The target was the FeoA domain protein from the Terrabacteria group.

Target sequence: MPLVVVPMGKGVQISKLRVDDKTKRHLANLGILPGEIITLISESSGDLIIKVRGSKLAINKDLAIKIFVN

Starting nanobody, numbered sequentially along the chain: EVQLVESGGGVVQPGRSLRLSCAASGFTLSDNIMHWVRQAPGKGLEWIGNISVSGSTHYNPSLKSLVTISRDDSTNTLYLQMNSLRAEDTAIYYCARDAHPDIYVVGDIDNLDSWGKGTLVTVSS

Folding the sequences together gives this model.
């Protein structure tokens, strides 16, 4: 299911990324890759705040809709 | 070709407000994540906050009540409104563009690819 519909505060496992190879590499460097656990922390006006490996990341919705979780 | 020019700095009394501007050329502000960062004399860089492509703003928690970031897409200009200024707000203030418009580490300034030369704000009593 898309990350954008996941309840806040729940750790979820990334299943796939529907992005190009350059974006995949960038996301992997930030810890966003299949099998990794991420947590949706908050949502504001077009952006999501997520937590992965102890770091907070801000991700815009255009990218977030391309991230799928189990 | 990418250029960022900050303005609006100067000497201001404690308790007063000041609005800084950052004029951008060579790219469209609203297609990018834009940050404000400051450096007090003898200190390291301190992230103030940003405005995302969508217009969402995020702030350093220690500064959240004192600052507001906005932009004017018609003039391609970024703003930093600062209120209730204190002596510790004396710093050079920079605007900067994030290298990645869609995802970034909150508060991390290591991926800012274009910086202005800064504008000095001195809060003096």

All structures and binding outcomes described here came from computational prediction, and none was measured.

## Variant 1: position 105

Mutation of binder valine 105 to tyrosine, in CDR3, was predicted to be harmful relative to the starting design. The valine had only grazed target Leu30, Lys56 and Leu57. The tyrosine variant could not be placed reliably, so crowding by the larger ring remained a conjecture.

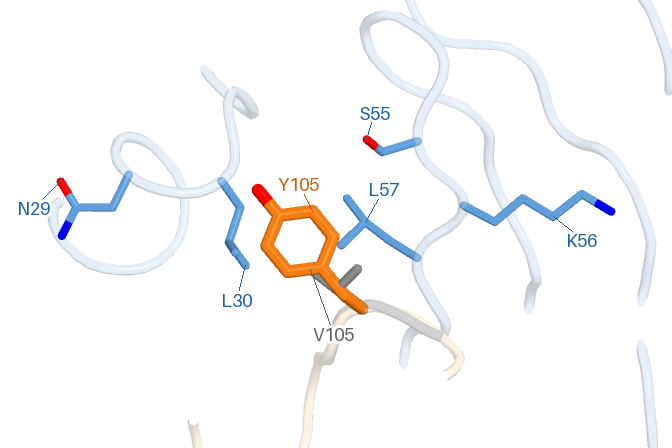
Binder valine 105 (gray) to tyrosine (orange), with target Leu30, Lys56 and Leu57 in blue. Here and below, any dashes link polar atoms that lie close in one sampled model; only those that persist from model to model count as bonds in the text.

## Variant 2: position 103

Changing CDR3 isoleucine 103 to phenylalanine was computed to be unfavorable. The isoleucine had nestled in a hydrophobic patch formed by target Leu27, Leu30, Leu57, Ile59 and Leu63. A rigid ring may have suited this patch less well, but the modelled pose was too uncertain to tell.

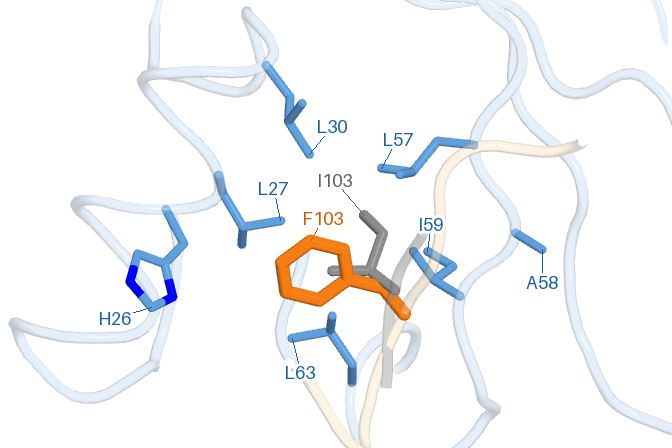
Binder isoleucine 103 to phenylalanine, among target Leu27, Leu30, Leu57, Ile59 and Leu63.

## Variant 3: position 106

The CDR3 mutation valine 106 to isoleucine was predicted to be helpful, and this variant became the working design. Isoleucine preserved the main-chain hydrogen bond with target Lys56 and the packing against Lys56, Leu57 and Ala58, while also reaching target Ile49. Its additional carbon probably extended the nonpolar contact. Elsewhere, binder Ser54 gained a hydrogen bond to target Asp47, and binder Val105 settled against target Leu57.

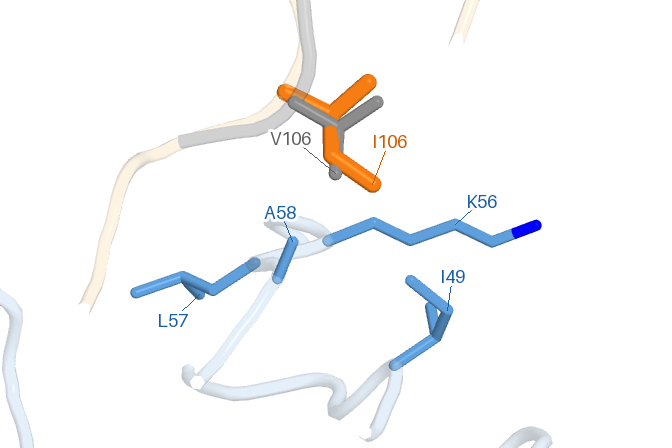
Binder valine 106 to isoleucine, with target Ile49, Lys56, Leu57 and Ala58.

## Variant 4: position 54

In CDR2, serine 54 to glycine was computed to be unfavorable. The serine had rested against target Gly46 and hydrogen-bonded to Asp47, whereas glycine made no persistent contact. Binder Ser56 also lost a hydrogen bond to target Ser44. Removal of the hydroxyl and a more flexible loop could both have contributed.

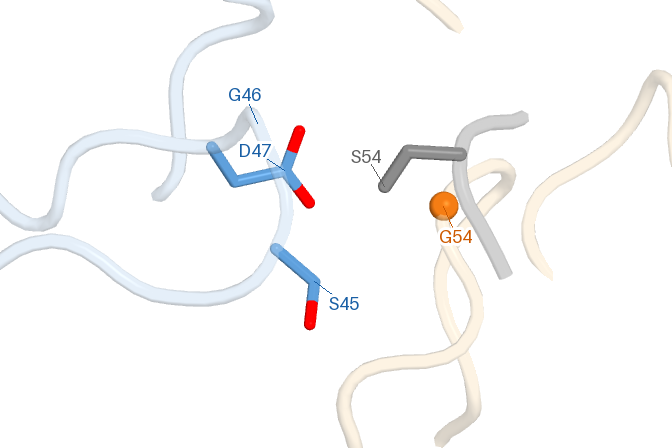
Binder serine 54 to glycine, beside target Ser45, Gly46 and Asp47.

## Variant 5: position 53

Mutating CDR2 valine 53 to arginine was computed to be strongly favorable, and the change was carried forward. Valine had made no lasting contact with the target. The long, positively charged arginine formed a salt bridge with target Asp62 and a hydrogen bond to Asn60, apparently recruiting an idle position to the interface. Binder Asp102 also gained packing against target Asn60.

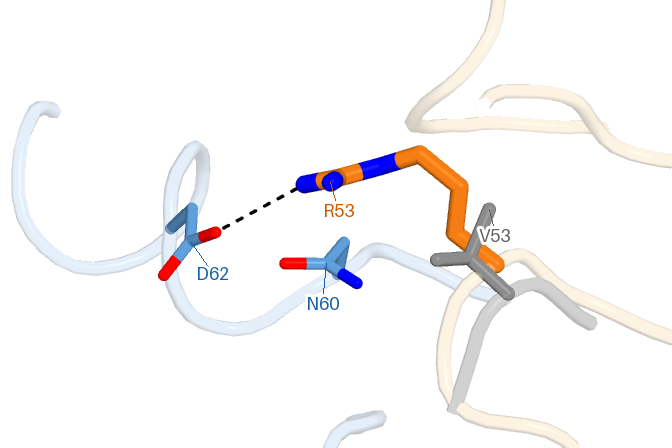
Binder valine 53 to arginine, with target Asn60 and Asp62.

## Variant 6: position 56

Serine 56 to aspartate, in CDR2, was predicted to be harmless but no better than the working design, so serine was retained. The serine had hydrogen-bonded to target Asp47. Aspartate lay against that residue and bonded to its backbone and to target Ser44, while binder His100 gained a hydrogen bond to target His26. Repulsion between the new carboxylate and nearby target Asp47 may have cancelled these gains.

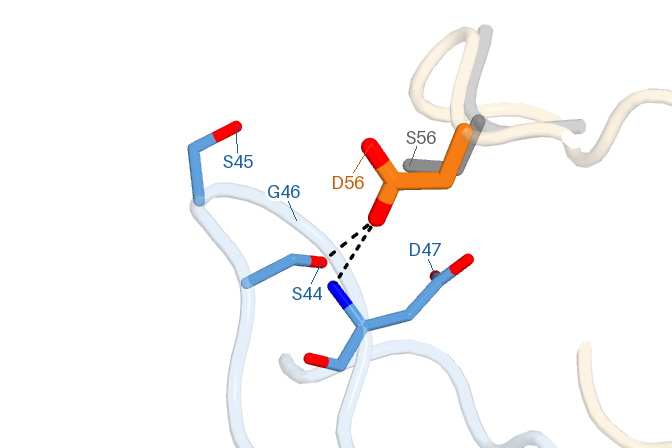
Binder serine 56 to aspartate, alongside target Ser44, Ser45, Gly46 and Asp47.

## Variant 7: position 53

The binder mutation arginine 53 to threonine was predicted to be very harmful. The short, neutral side chain merely brushed target Asn60, giving up both the hydrogen bond to it and the salt bridge with Asp62. Threonine presumably lacked the reach and charge required here. The hydrogen bond from binder Ser56 to target Asp47 also disappeared, as did the packing of binder Asp102 against target Asn60.

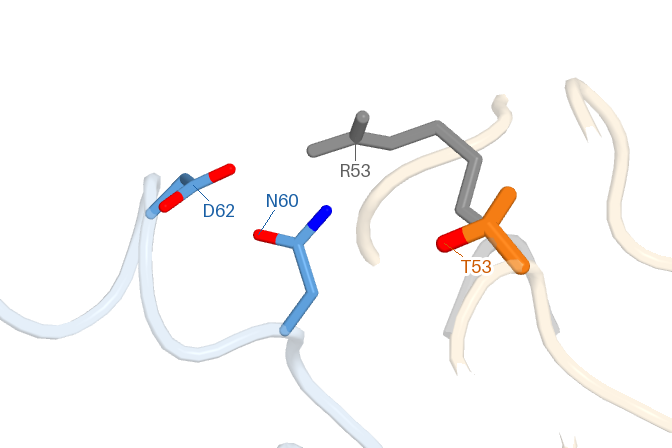
Binder arginine 53 to threonine, near target Asn60 and Asp62.

## Variant 8: position 103

Isoleucine 103 to phenylalanine, now in a binder carrying Arg53 and Ile106, was computed to be strongly unfavorable. The ring retained contact with target Leu27, Leu30, Ile59 and Leu63 but exchanged Leu57 for His26. Binder Val105 gained contact with target Leu30, while binder Ser54 and Ser56 lost their respective contacts with target Gly46 and Asp47. The pattern suggested that the bulkier residue altered how the nanobody was seated.

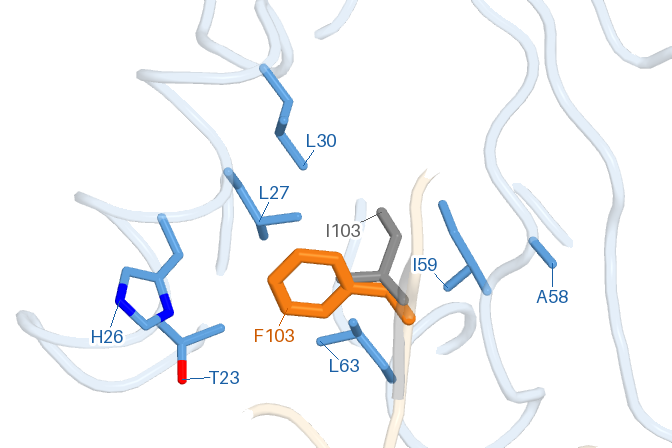
Binder isoleucine 103 to phenylalanine, with target His26, Leu27, Leu30, Ile59 and Leu63.

## Variant 9: position 53

Changing binder arginine 53 to asparagine was predicted to be severely harmful. The amide made only glancing contact with target Asn60 and replaced neither the arginine's hydrogen bond nor its salt bridge, suggesting that polarity alone was insufficient. Binder Ser54 and Asp102 also lost packing against target Gly46 and Asn60, respectively. New hydrogen bonds from binder Ser56 to the target Ser44 backbone and from binder His100 to target His26 did not compensate.

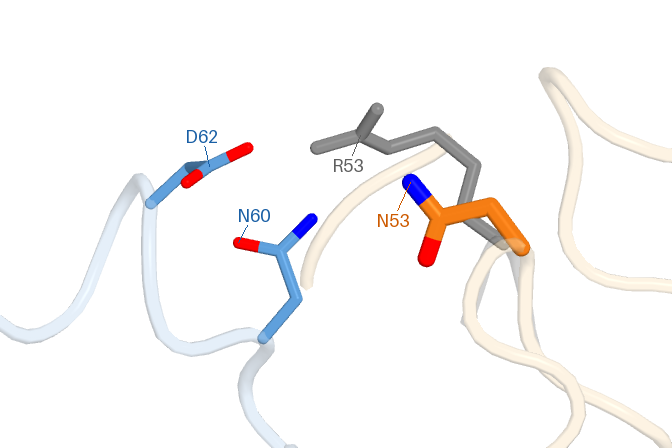
Binder arginine 53 to asparagine, shown with target Asn60 and Asp62.

## Variant 10: position 103

In CDR3, isoleucine 103 to tyrosine was computed to be highly unfavorable. Like phenylalanine, tyrosine traded target Leu57 for His26 and kept the rest of the hydrophobic patch, although it also hydrogen-bonded to His26. Binder Val105 again met target Leu30, binder Ser54 left target Gly46, and binder Ser56 switched from target Asp47 to the Ser44 backbone. Together, the aromatic variants implied that this patch preferred the smaller, branched shape of isoleucine.

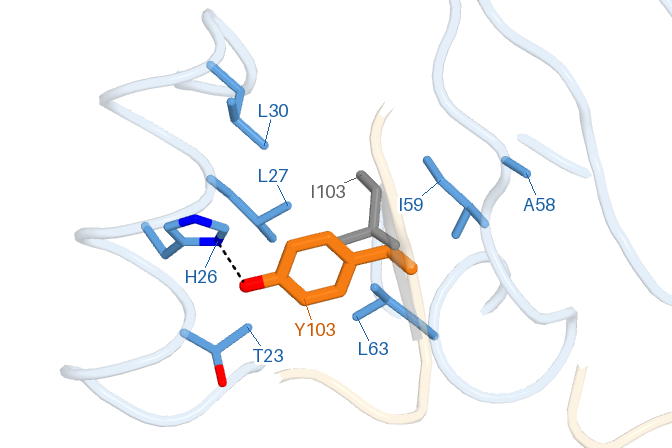
Binder isoleucine 103 to tyrosine, among target His26, Leu27, Leu30, Ile59 and Leu63.

## Variant 11: position 52

The CDR2 mutation serine 52 to arginine was computed to be roughly neutral and was not adopted. Arginine replaced the serine's hydrogen bond to target Asp47 with a salt bridge and close packing, and binder His100 gained a hydrogen bond to target Thr23. However, binder Arg53 lost its bond to target Asn60, and binder Ser54 lost its contacts with target Gly46 and Asp47. The new charge pair seemed to come at its neighbors' expense.

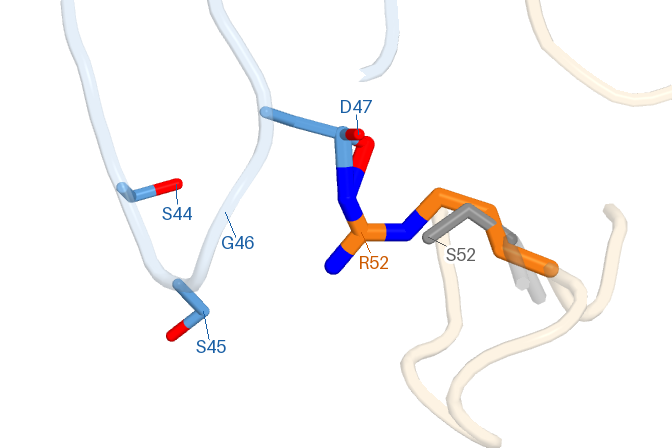
Binder serine 52 to arginine, beside target Ser44, Ser45, Gly46 and Asp47.

## Variant 12: position 53

Mutation of binder arginine 53 to histidine was predicted to be very harmful. Histidine still hydrogen-bonded to target Asn60 and leaned against it, but the salt bridge with Asp62 was gone. Binder Ser54 and Ser56 also lost their hydrogen bonds to target Asp47. Since histidine is mostly uncharged at neutral pH, this result pointed to the charge pair as arginine's main advantage.

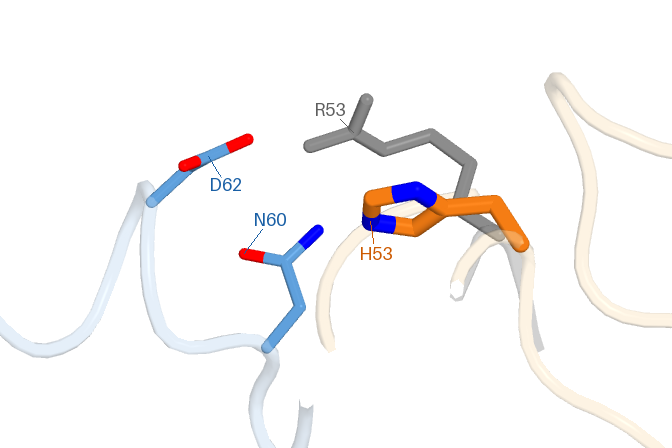
Binder arginine 53 to histidine, with target Asn60 and Asp62.

## Variant 13: position 106

Isoleucine 106 to leucine, in CDR3, was computed to be unfavorable. Leucine maintained the main-chain bond with target Lys56 and the packing against Ile49 and Lys56, but no longer lay against Leu57 or Ala58. Binder Ser56 lost its bond to target Asp47. Because leucine and isoleucine are isomers, the difference probably reflected where the side chain branched.

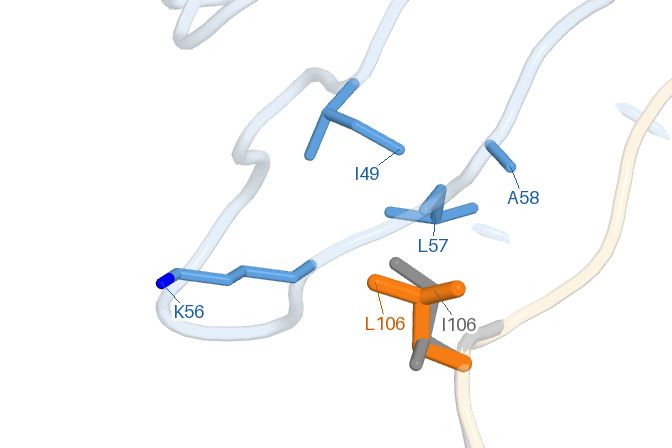
Binder isoleucine 106 to leucine, near target Ile49, Lys56, Leu57 and Ala58.

## Variant 14: position 104

Changing CDR3 tyrosine 104 to leucine was predicted to be highly harmful. Both residues packed against target Ala58 and shared a main-chain hydrogen bond with it, and the only loss was the bond from binder Ser56 to target Asp47. The contacts did not explain so large an effect.

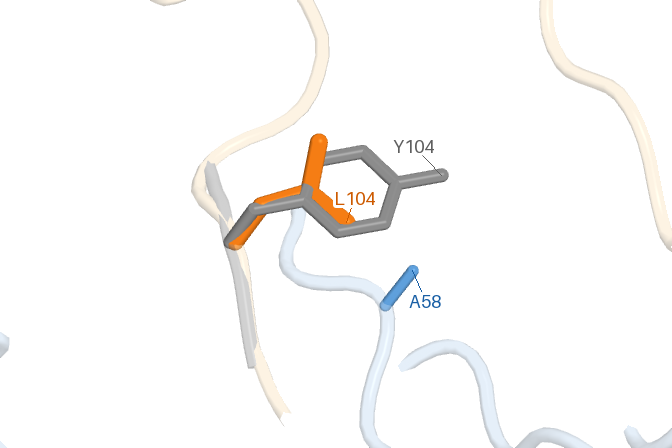
Binder tyrosine 104 to leucine, beside target Ala58.

## Variant 15: position 102

The CDR3 mutation aspartate 102 to valine was computed to be strongly unfavorable. Aspartate had formed a main-chain hydrogen bond with target Asn60 and rested against Asn60 and Leu63. No dependable model of the valine complex emerged, leaving the structural cause unresolved.

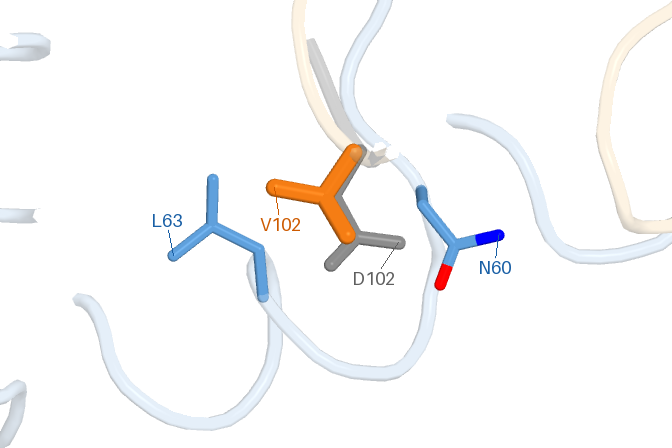
Binder aspartate 102 to valine, with target Asn60 and Leu63.

## Variant 16: position 104

Changing CDR3 tyrosine 104 to phenylalanine was predicted to be helpful, and the mutation joined the working design. The main-chain bond and packing with target Ala58 persisted. Binder His100 gained a hydrogen bond to target His26, whereas binder Ser56, His58 and Ile106 lost contacts with target Asp47, Ile49 and Ala58, respectively. These shifts did not clearly explain the gain. Comparison with leucine suggested that the aromatic ring mattered and the hydroxyl was better omitted.

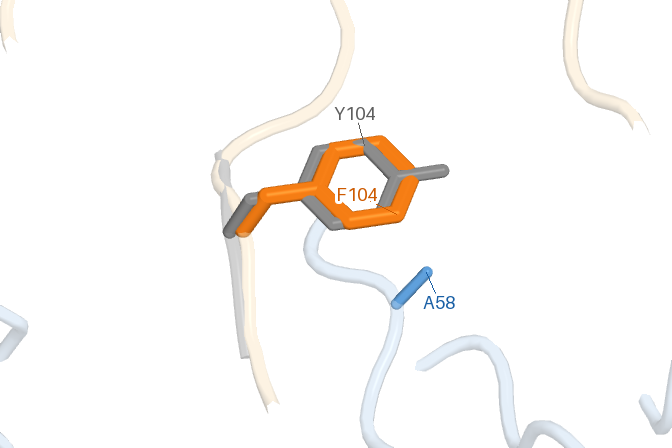
Binder tyrosine 104 to phenylalanine, beside target Ala58.

## Variant 17: position 58

In CDR2, histidine 58 to arginine was computed to be unfavorable. The histidine had been resting against target Ala58, whereas arginine lay against target Ile49 and formed no salt bridge. Binder His100 also lost its hydrogen bond to target His26. An unpaired charge beside a nonpolar residue may have been costly.

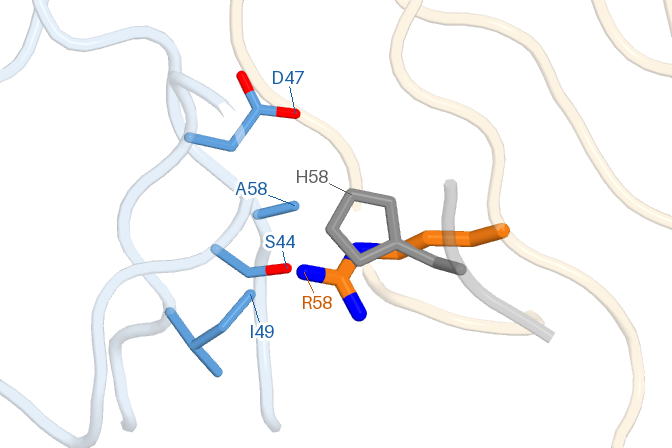
Binder histidine 58 to arginine, with target Ser44, Asp47, Ile49 and Ala58.

## Final design and target preferences

The best design was variant 16, which combined valine 53 to arginine, tyrosine 104 to phenylalanine and valine 106 to isoleucine. Together, these mutations were computed to be strongly favorable relative to the starting nanobody, and the interface was predicted with confidence.

Final sequence: EVQLVESGGGVVQPGRSLRLSCAASGFTLSDNIMHWVRQAPGKGLEWIGNISRSGSTHYNPSLKSLVTISRDDSTNTLYLQMNSLRAEDTAIYYCARDAHPDIFVIGDIDNLDSWGKGTLVTVSS

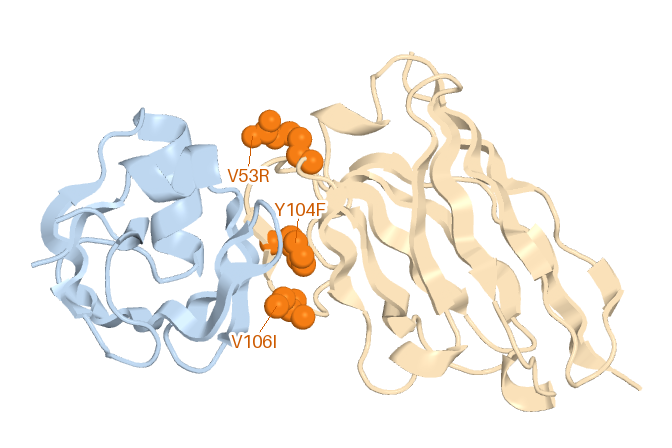
The final complex, with the target in pale blue, the binder in pale orange and the side chains that differ from the start as orange spheres.

The predictions favored a CDR3 that ran along the target strand, with main-chain hydrogen bonds from binder positions 102, 104 and 106 to target Asn60, Ala58 and Lys56, respectively. Among the binder residues tried, they preferred aspartate at 102, isoleucine at 103 for the leucine-rich patch, an aromatic ring without a hydroxyl at 104, a compact valine at 105, and isoleucine at 106 to span target Ile49 and Leu57. In CDR2, they favored a long, positive arginine at 53 to reach target Asp62, with small hydrogen-bonding serines at 52 and 54 sufficing for target Asp47.

The predictions disfavored aromatic rings at binder positions 103 and 105, leucine at 104 or 106, valine at 102, glycine at 54, and shorter, uncharged residues at 53. Added charge elsewhere brought no predicted benefit: arginine at 52 and aspartate at 56 made little difference, and arginine at 58 was unfavorable.